# Designing a nanobody against a bacterial FCD domain-containing protein

The target is an FCD domain-containing protein from bacteria, and the sequence shown may cover just one of its domains. The binder is a nanobody, a single antibody domain whose loops CDR1, CDR2 and CDR3 supply most of its contacts. All structures and binding outcomes here are computed predictions, not assay results.

Target sequence: MVQHSGLTQERWSSFSLLHQILMIGNEMNRAKKLFSPLDKTGLIFCYERVIYLTDLTVKSNPMRGLRKELLRWRDLVAEEYINLMSAEAIMPDINRHLKIFKSLLLLNPESAGQIPYLIKS

Starting nanobody: QVQLVESGGGLVQPGGSLRLSCAASGSISSLFLVGWYRQAPGEQRESVASMLNTGSLYYADSVKGRFTISRDNAKNTVALQMNSLKPEDTAVYYCHAISDRGDDYDQYWGQGTQVTVSS

Co-folded model of the target and the binder:
Amino acid sequence: MVQHSGLTQERWSSFSLLHQILMIGNEMNRAKKLFSPLDKTGLIFCYERVIYLTDLTVKSNPMRGLRKELLRWRDLVAEEYINLMSAEAIMPDINRHLKIFKSLLLLNPESAGQIPYLIKS
Amino acid sequence: QVQLVESGGGLVQPGGSLRLSCAASGSISSLFLVGWYRQAPGEQRESVASMLNTGSLYYADSVKGRFTISRDNAKNTVALQMNSLKPEDTAVYYCHAISDRGDDYDQYWGQGTQVTVSS
């Protein structure tokens, strides 16, 4: 179920690609804070929001190479999300989360400049 | 609700300078992102400069080294210093902001200010 009722495809497409990546990164940064103390429900909601925004970003940016990289990145987040939803879930791993978060920012040279600020809290 | 009002546009010769200012009705320090877009006739609106809540600055390649975004917390304004202006910089410049409401993002635009670079 989509949690961003006000964030339509039209509204999201009005943001630049750089801003879209930075806003998804903001959600990954929010999720980072939910690892200690662990808020599993909050993490699930954050990953659902991230996946939703990533899907909007894929549709906003039809460039074949970027689309392929975004879909691959989406798969990394989906794996973490599926683990959280599993009855036999292993403990969420902040180091894996941060690796995934960093790889988002590396998709664009300008967003990579946020890595020292967002990942080295 | 955040209202944004630009000022400082005008006519200038190539090589000249202008300083745009954007006054905000709400605290700019609480916004996720503030910045400037521009739009030339017949073209899409493009991001020119952005300042994130982390303090990081971003510039379009076409303006790097010539334009500087800054903030004045006492006046609650964002400024764009534009040096070494070129005819290609001719556009309407819009103040822009993004707020993070936790469960959604809001986007705000000013009315725009015309910058014309012409000999």

The site is mostly helical. It includes the target's nonpolar Phe15, Leu22 and Met23, its polar His19, Asn26 and Gln114, and its charged Arg11, Glu27, Arg30 and Glu110. Numbering runs sequentially along each chain rather than following an antibody scheme. Every mutation is in the binder, and each step builds on the best design so far, initially the starting nanobody.

## CDR3 and its partner loops

Step 1. Is a variant with aspartate in place of Ser56, proline in place of Ile98 and phenylalanine in place of Tyr105 an improvement?

Prediction: No, it is a large step backward, and the model cannot place the binder reliably. In the starting design, Ser56 in CDR2 hydrogen-bonds to the target's Gln114, while Ile98 in CDR3 rests against the target's Phe15, His19 and Met23. Tyr105, also in CDR3, hydrogen-bonds to the target's Asn26, Glu27 and Met23 backbone. Phenylalanine lacks its hydroxyl and proline constrains a loop, but no single mutation can be blamed.

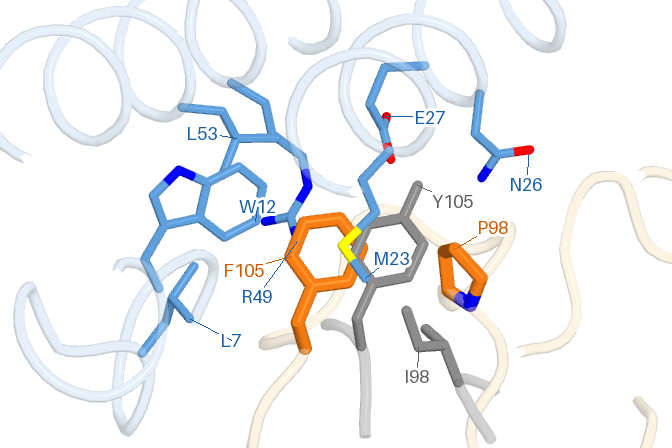
Phenylalanine in place of Tyr105 and proline in place of Ile98 near the target's Met23, Asn26 and Glu27, with old side chains gray, new ones orange and target residues blue. Dashes in these pictures mark polar contacts in a single prediction; the text counts only contacts that most of the models share.

Step 2. Suppose tryptophan goes in place of Tyr105. Would that be an upgrade?

Prediction: No, a severe downgrade, with no dependable binding arrangement. Tyrosine lies against the target's Met23 amid its hydrogen-bond partners, and the larger double ring may not fit there.

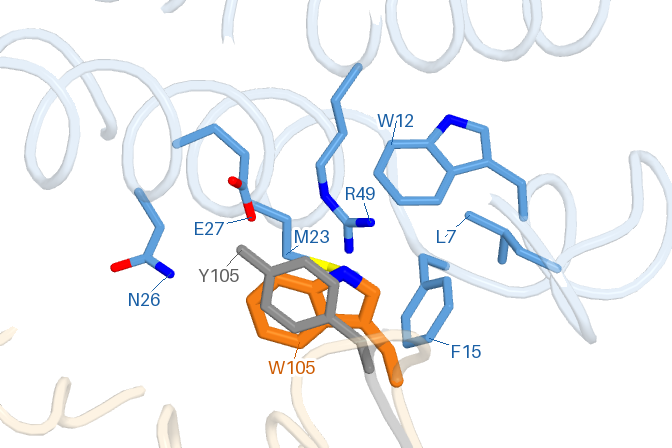
Tryptophan in place of Tyr105, with the target's Trp12, Phe15, Met23 and Glu27.

Step 3. Does a variant with aspartate in place of Tyr58, phenylalanine in place of Tyr59 and valine in place of Ile98 outperform the best design so far?

Prediction: No, it underperforms, and the binder shifts. Tyr58 in CDR2 touches the target's Leu18, Leu22, Glu110 and Gln114. Aspartate contacts Leu18 and His19 instead and brings a negative charge near Glu110, which probably repels it. Val98 retains only the target's Phe15, and position 59 contributes little contact either way.

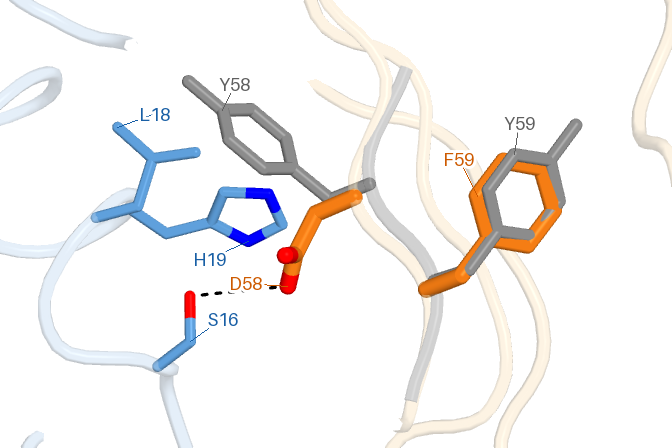
Aspartate in place of Tyr58 and phenylalanine in place of Tyr59 near the target's Leu18 and His19, with the old binder overlaid on the new pose.

Step 4. Will leucine in place of Phe32, threonine in place of Ser50 and alanine in place of Ser56 let the binder engage more strongly?

Prediction: No, far less strongly, and its placement becomes uncertain. Phe32 in CDR1 covers the target's Leu22, Met23 and Asn26, while Ser50 and Ser56 in CDR2 hydrogen-bond to the target's His19 and Gln114 respectively. Losing the ring, adding a methyl at 50 or removing the hydroxyl at 56 could each matter.

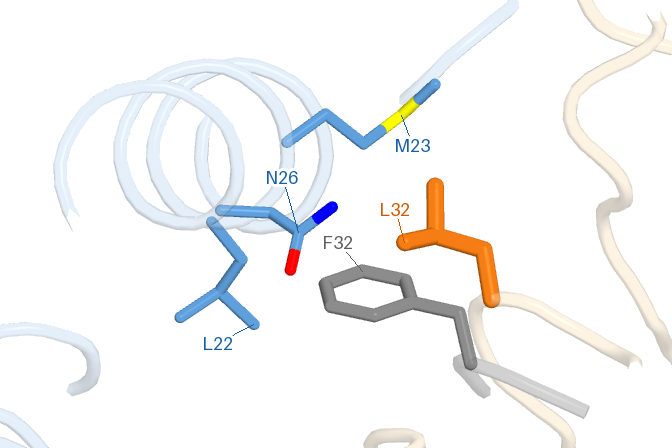
Leucine in place of Phe32, beside the target's Leu22, Met23 and Asn26.

Step 5. Would valine in place of Tyr105 tighten or loosen the grip?

Prediction: Tighten it, and this becomes the best design so far. Valine gives up tyrosine's hydrogen bonds and nestles against the target's Leu7 and Phe15. The binder shifts, so that its Asp100 reaches the target's Met23 and its Asp106 the target's Arg11, while its Tyr37 and Ser50 lose their bonds to the target's His19. The gain may come from this resettling as much as from valine's nonpolar contacts.

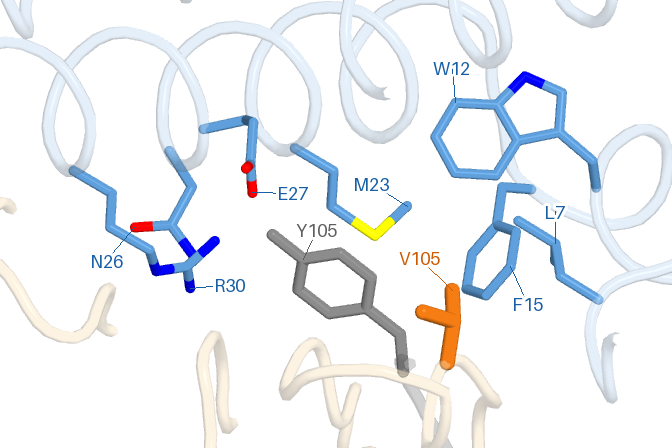
Valine in place of Tyr105, with the target's Leu7, Phe15, Met23 and Glu27.

## The loops around the target's Leu22 and Asn26

Step 6. Is a variant with tyrosine in place of Leu52, leucine in place of Ser56 and tyrosine in place of Asp103 an improvement?

Prediction: No, it is much worse, and no credible complex emerges. Leu52 in CDR2 fits against the target's Leu22 and Gln114, and Ser56 bonds to Gln114 beside the target's Tyr117. Larger side chains may crowd this patch. Asp103 in CDR3 has no lasting contact to lose.

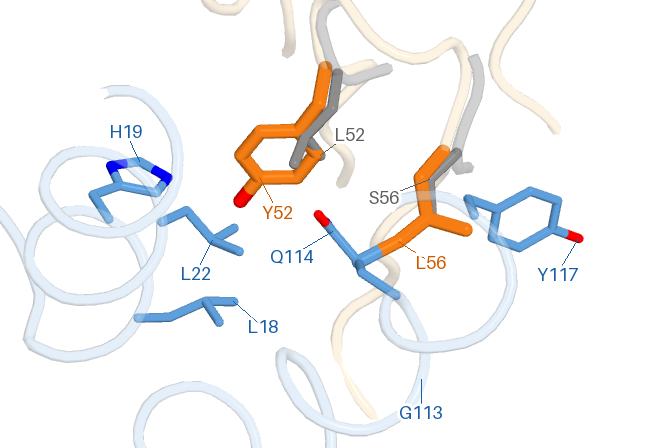
Leucine in place of Ser56 and tyrosine in place of Leu52, near the target's Leu22, Gln114 and Tyr117.

Step 7. Suppose glutamate goes in place of Leu33, serine in place of Asn53 and tyrosine in place of Asp100. Is that an upgrade?

Prediction: No, a downgrade. Glu33 in CDR1 adds a hydrogen bond to the target's His19, which leucine simply touches, and Ser53 in CDR2 loses a faint contact with the target's Asn26. Tyr100 in CDR3 trades aspartate's bond to Asn26 for one to the target's Glu27. Elsewhere, the binder's Asp106 and Gln107 lose contacts, so the new bonds may not repay what is given up.

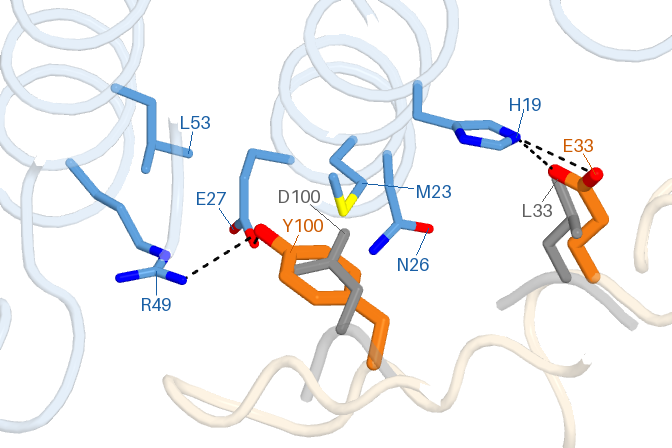
Tyrosine in place of Asp100 and glutamate in place of Leu33, with the target's His19, Asn26 and Glu27.

Step 8. Does asparagine in place of Asp100 outperform the best design so far?

Prediction: No, it falls short. Asparagine still touches the target's Met23 but loses the hydrogen bond to Asn26, and a new salt bridge from the binder's Asp103 to the target's Arg49 does not rescue it. Aspartate's charged carboxylate is probably the better hydrogen-bond acceptor here.

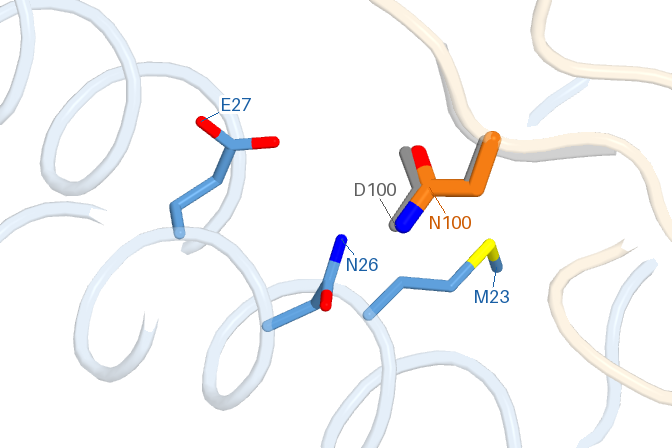
Asparagine in place of Asp100, beside the target's Met23, Asn26 and Glu27.

Step 9. Will aspartate in place of Asn53, leucine in place of Ser56 and histidine in place of Tyr58 strengthen engagement?

Prediction: No, they weaken it greatly, and the binder moves. Asp53 gains a hydrogen bond to the target's Asn26 and a salt bridge to Arg30, and His58 bonds to the target's Glu110. However, Leu56 lies by the target's Leu22 and Leu118, and the binder's positions 52, 54 and 56 all lose Gln114. Dislodging CDR2 from that residue plausibly outweighs the gains.

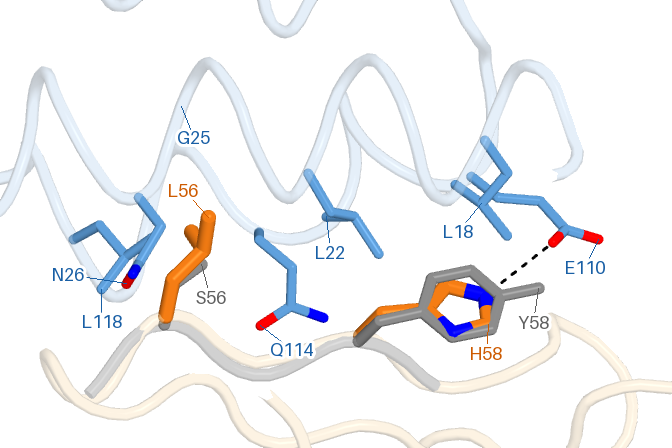
Leucine in place of Ser56 and histidine in place of Tyr58 near the target's Leu22, Glu110 and Gln114, with the old binder overlaid on the new pose.

Step 10. Would valine in place of Phe32 tighten or loosen the grip?

Prediction: Loosen it sharply, leaving no trustworthy placement. Valine is also nonpolar, but probably too short to cover the target's Leu22, Met23 and Asn26 as the flat ring does.

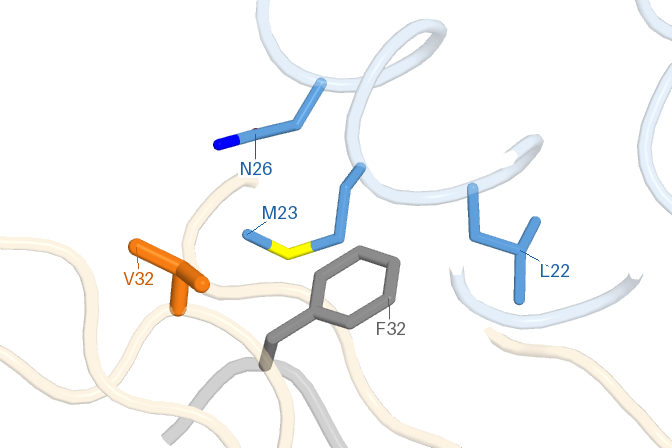
Valine in place of Phe32, facing the target's Leu22, Met23 and Asn26.

## Beside the target's Glu110 and His19

Step 11. Is a variant with valine in place of Leu52, arginine in place of Tyr58 and methionine in place of His96 an improvement?

Prediction: No, it is a major setback, and the model finds no convincing fit. Arginine could in principle pair with the target's Glu110, which Tyr58 touches, but valine shortens the side chain meeting the target's Leu22 and Gln114. His96 in CDR3 only grazes the target's His19. The separate effects remain unknown.

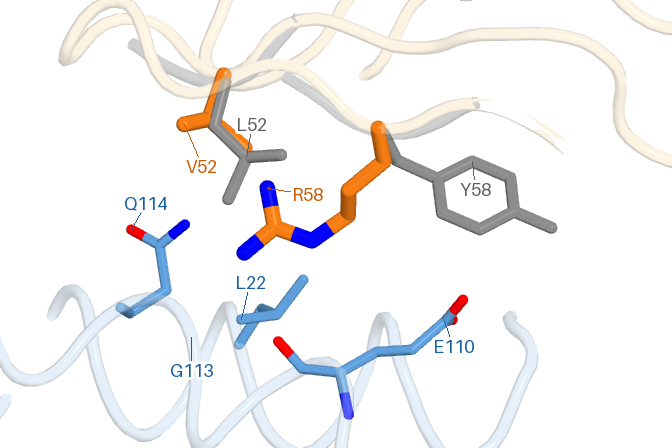
Arginine in place of Tyr58 and valine in place of Leu52 near the target's Leu22, Glu110 and Gln114, with the variant overlaid on the earlier pose.

Step 12. Suppose isoleucine goes in place of Tyr58. Would that be an upgrade?

Prediction: Yes, a large one, and it is carried forward with Val105. Both side chains touch the target's Glu110. The binder's Val105 gains a backbone hydrogen bond to the target's Arg11, while Asp106 loses its salt bridge there and Leu33 eases off the target's His19. These contacts hardly explain so large a gain, though a compact, uncharged side chain may seat CDR2 better.

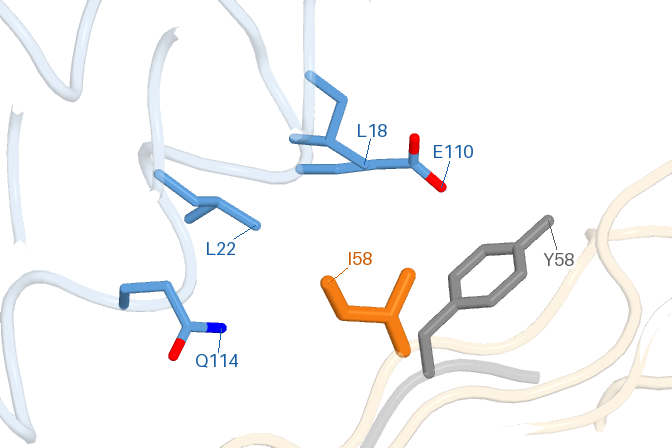
Isoleucine in place of Tyr58, with the target's Leu18, Leu22, Glu110 and Gln114.

Step 13. Does isoleucine in place of Leu33 outperform the best design so far?

Prediction: No, it does worse. Isoleucine meets the target's His19 more fully than leucine, and contact with the target's Met23 passes from the binder's Asp100 to Val105. Neither change clearly explains the loss.

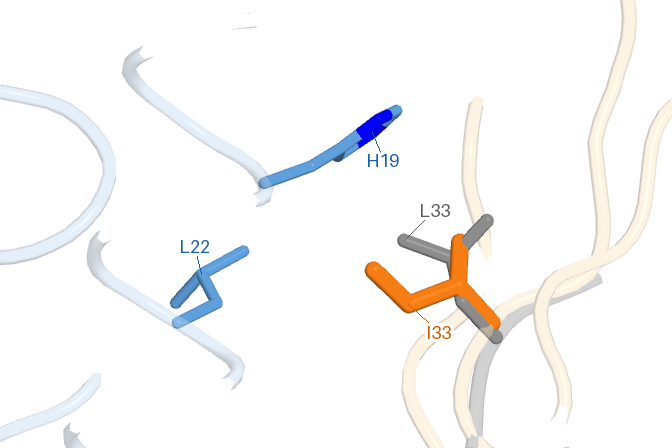
Isoleucine in place of Leu33, beside the target's His19 and Leu22.

## CDR3 near the target's Arg11, and the neighboring loops

Step 14. Will threonine in place of Arg101, tyrosine in place of Val105 and tyrosine in place of Asp106 let the binder engage more strongly?

Prediction: Yes, more strongly, making this the best design so far. Tyr105 leaves valine's nonpolar patch and restores hydrogen bonds to the target's Asn26, Glu27 and Met23 backbone. Tyr106 lies against the target's Arg11, which aspartate only brushes, while position 101 has no lasting contact before or after. The binder's Asp100 and Asp104 gain salt bridges to the target's Arg30 and Arg11 respectively. Since valine beats tyrosine at 105 in step 5, the surrounding residues probably matter, and the credit belongs to the combination.

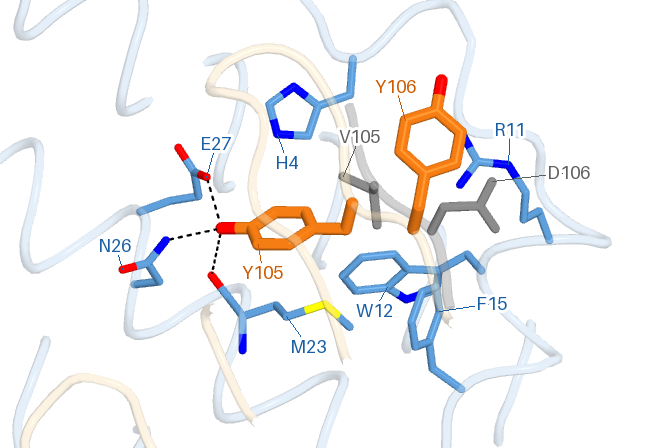
Tyrosines in place of Val105 and Asp106, with the target's Arg11, Met23, Asn26 and Glu27.

Step 15. Would histidine in place of Leu52, threonine in place of His96 and glutamate in place of Tyr105 tighten or loosen the grip?

Prediction: Loosen it greatly, with no reliable docking. Glutamate could bring a negative charge toward the target's Glu27, a partner of Tyr105, and histidine puts a polar ring where leucine meets the target's Leu22. Either might hurt, whereas His96 has little contact to lose.

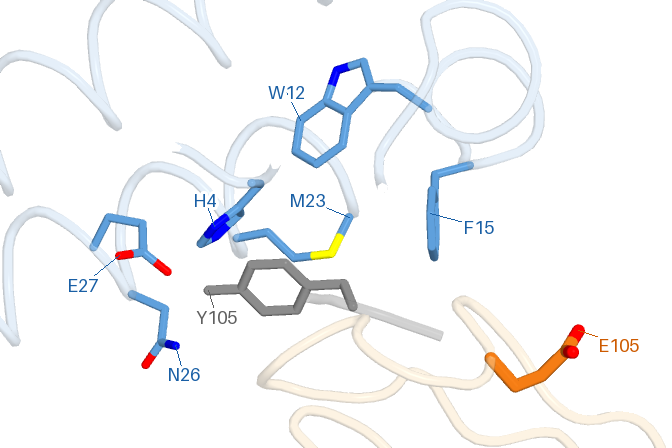
Glutamate in place of Tyr105 near the target's Met23, Asn26 and Glu27, with the variant overlaid on the earlier pose.

Step 16. Is a variant with serine in place of Leu33, threonine in place of Gly102 and isoleucine in place of Tyr105 an improvement?

Prediction: No, it is far worse. Ile105 touches the target's Trp12, Phe15 and Met23 but cannot make tyrosine's side-chain hydrogen bonds. Thr102 in CDR3 gains contact with the target's Arg30 and Arg49, perhaps at the cost of glycine's flexibility. Ser33, like leucine, only skims the target's His19.

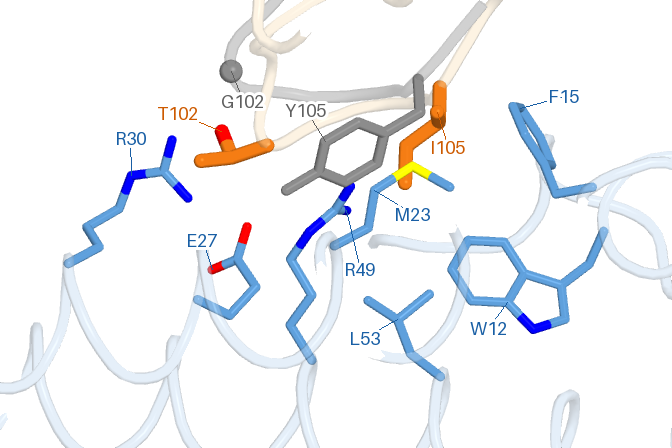
Isoleucine in place of Tyr105 and threonine in place of Gly102, with the target's Phe15, Met23, Arg30 and Arg49.

Step 17. Suppose valine goes in place of Ser56, asparagine in place of Asp104 and isoleucine in place of Tyr105. Is that an upgrade?

Prediction: No, a downgrade. Val56 touches the target's Gln114 without serine's hydrogen bond, neutral Asn104 loses the salt bridge to the target's Arg11, and Ile105 again exchanges polar contacts for nonpolar ones. The combined polar losses probably account for the decline.

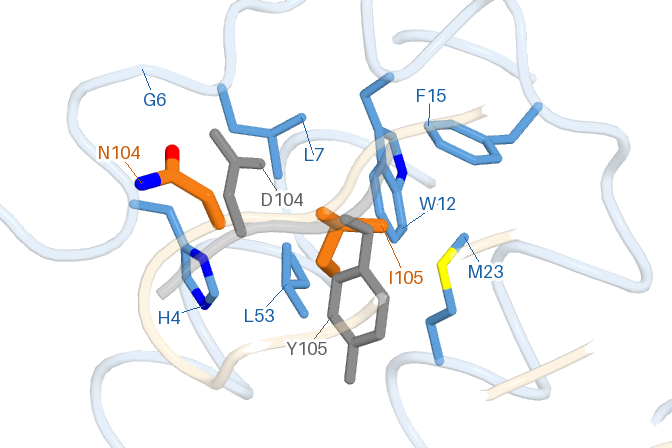
Isoleucine in place of Tyr105 and asparagine in place of Asp104, near the target's Gly6, Trp12, Phe15 and Met23.

Step 18. Does a variant with tyrosine in place of Phe32, phenylalanine in place of Leu33 and valine in place of Gly55 outperform the best design so far?

Prediction: No, it falls far behind, and its position on the target is unresolved. Phe32 already sits against the target's Leu22, Met23 and Asn26, Leu33 lies near the target's His19, and Gly55 in CDR2 near the target's Tyr117. All three mutations add bulk, so crowding is plausible.

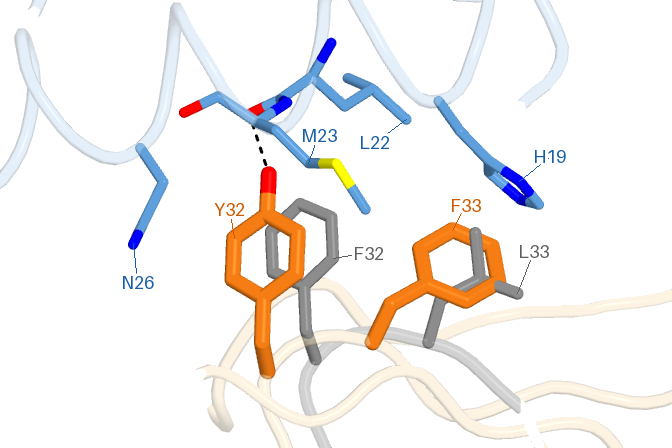
Tyrosine in place of Phe32 and phenylalanine in place of Leu33, with the target's His19, Leu22, Met23 and Asn26.

## The whole interface

The best design overall comes from step 14. It has a confidently modelled interface and is predicted to bind far better than the starting nanobody. It carries isoleucine in place of Tyr58, threonine in place of Arg101 and tyrosine in place of Asp106, with position 105 back at tyrosine.

Final nanobody: QVQLVESGGGLVQPGGSLRLSCAASGSISSLFLVGWYRQAPGEQRESVASMLNTGSLIYADSVKGRFTISRDNAKNTVALQMNSLKPEDTAVYYCHAISDTGDDYYQYWGQGTQVTVSS

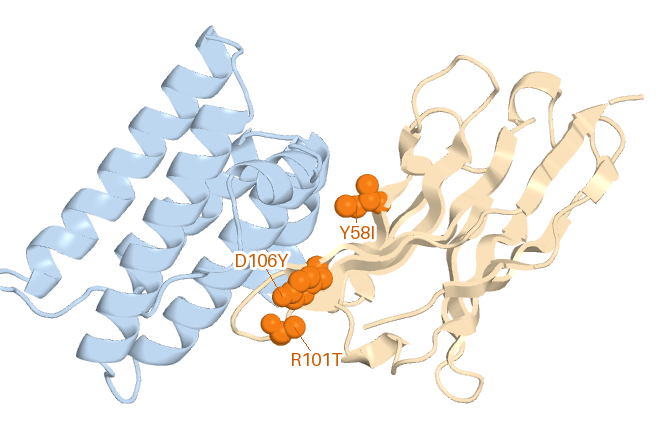
The whole final complex, with the target pale blue, the binder pale orange and the side chains that differ from the start as orange spheres.

The predictions favor a nonpolar center, with the binder's Phe32, Leu52 and Ile98 covering the target's Phe15, His19, Leu22 and Met23. In CDR2 they favor compact isoleucine at 58 and a small hydrogen-bonding serine at 56 facing the target's Gln114, although serine's role is never tested alone.

In CDR3 they favor aspartate at 100 for the target's Asn26 and Arg30, and Asp104 and Tyr106 beside the target's Arg11, the latter pair supported only by combined mutations. Position 105 can take valine or tyrosine depending on its surroundings, and tyrosine's bonds to the target's Asn26 and Glu27 feature in the best design.

The predictions most directly discourage valine at 32, isoleucine at 33, asparagine at 100 and tryptophan at 105. Less certainly, they discourage adding negative charge near the target's Glu27 or Glu110, and gaining new contacts at the price of pulling CDR2 away from the target's Gln114.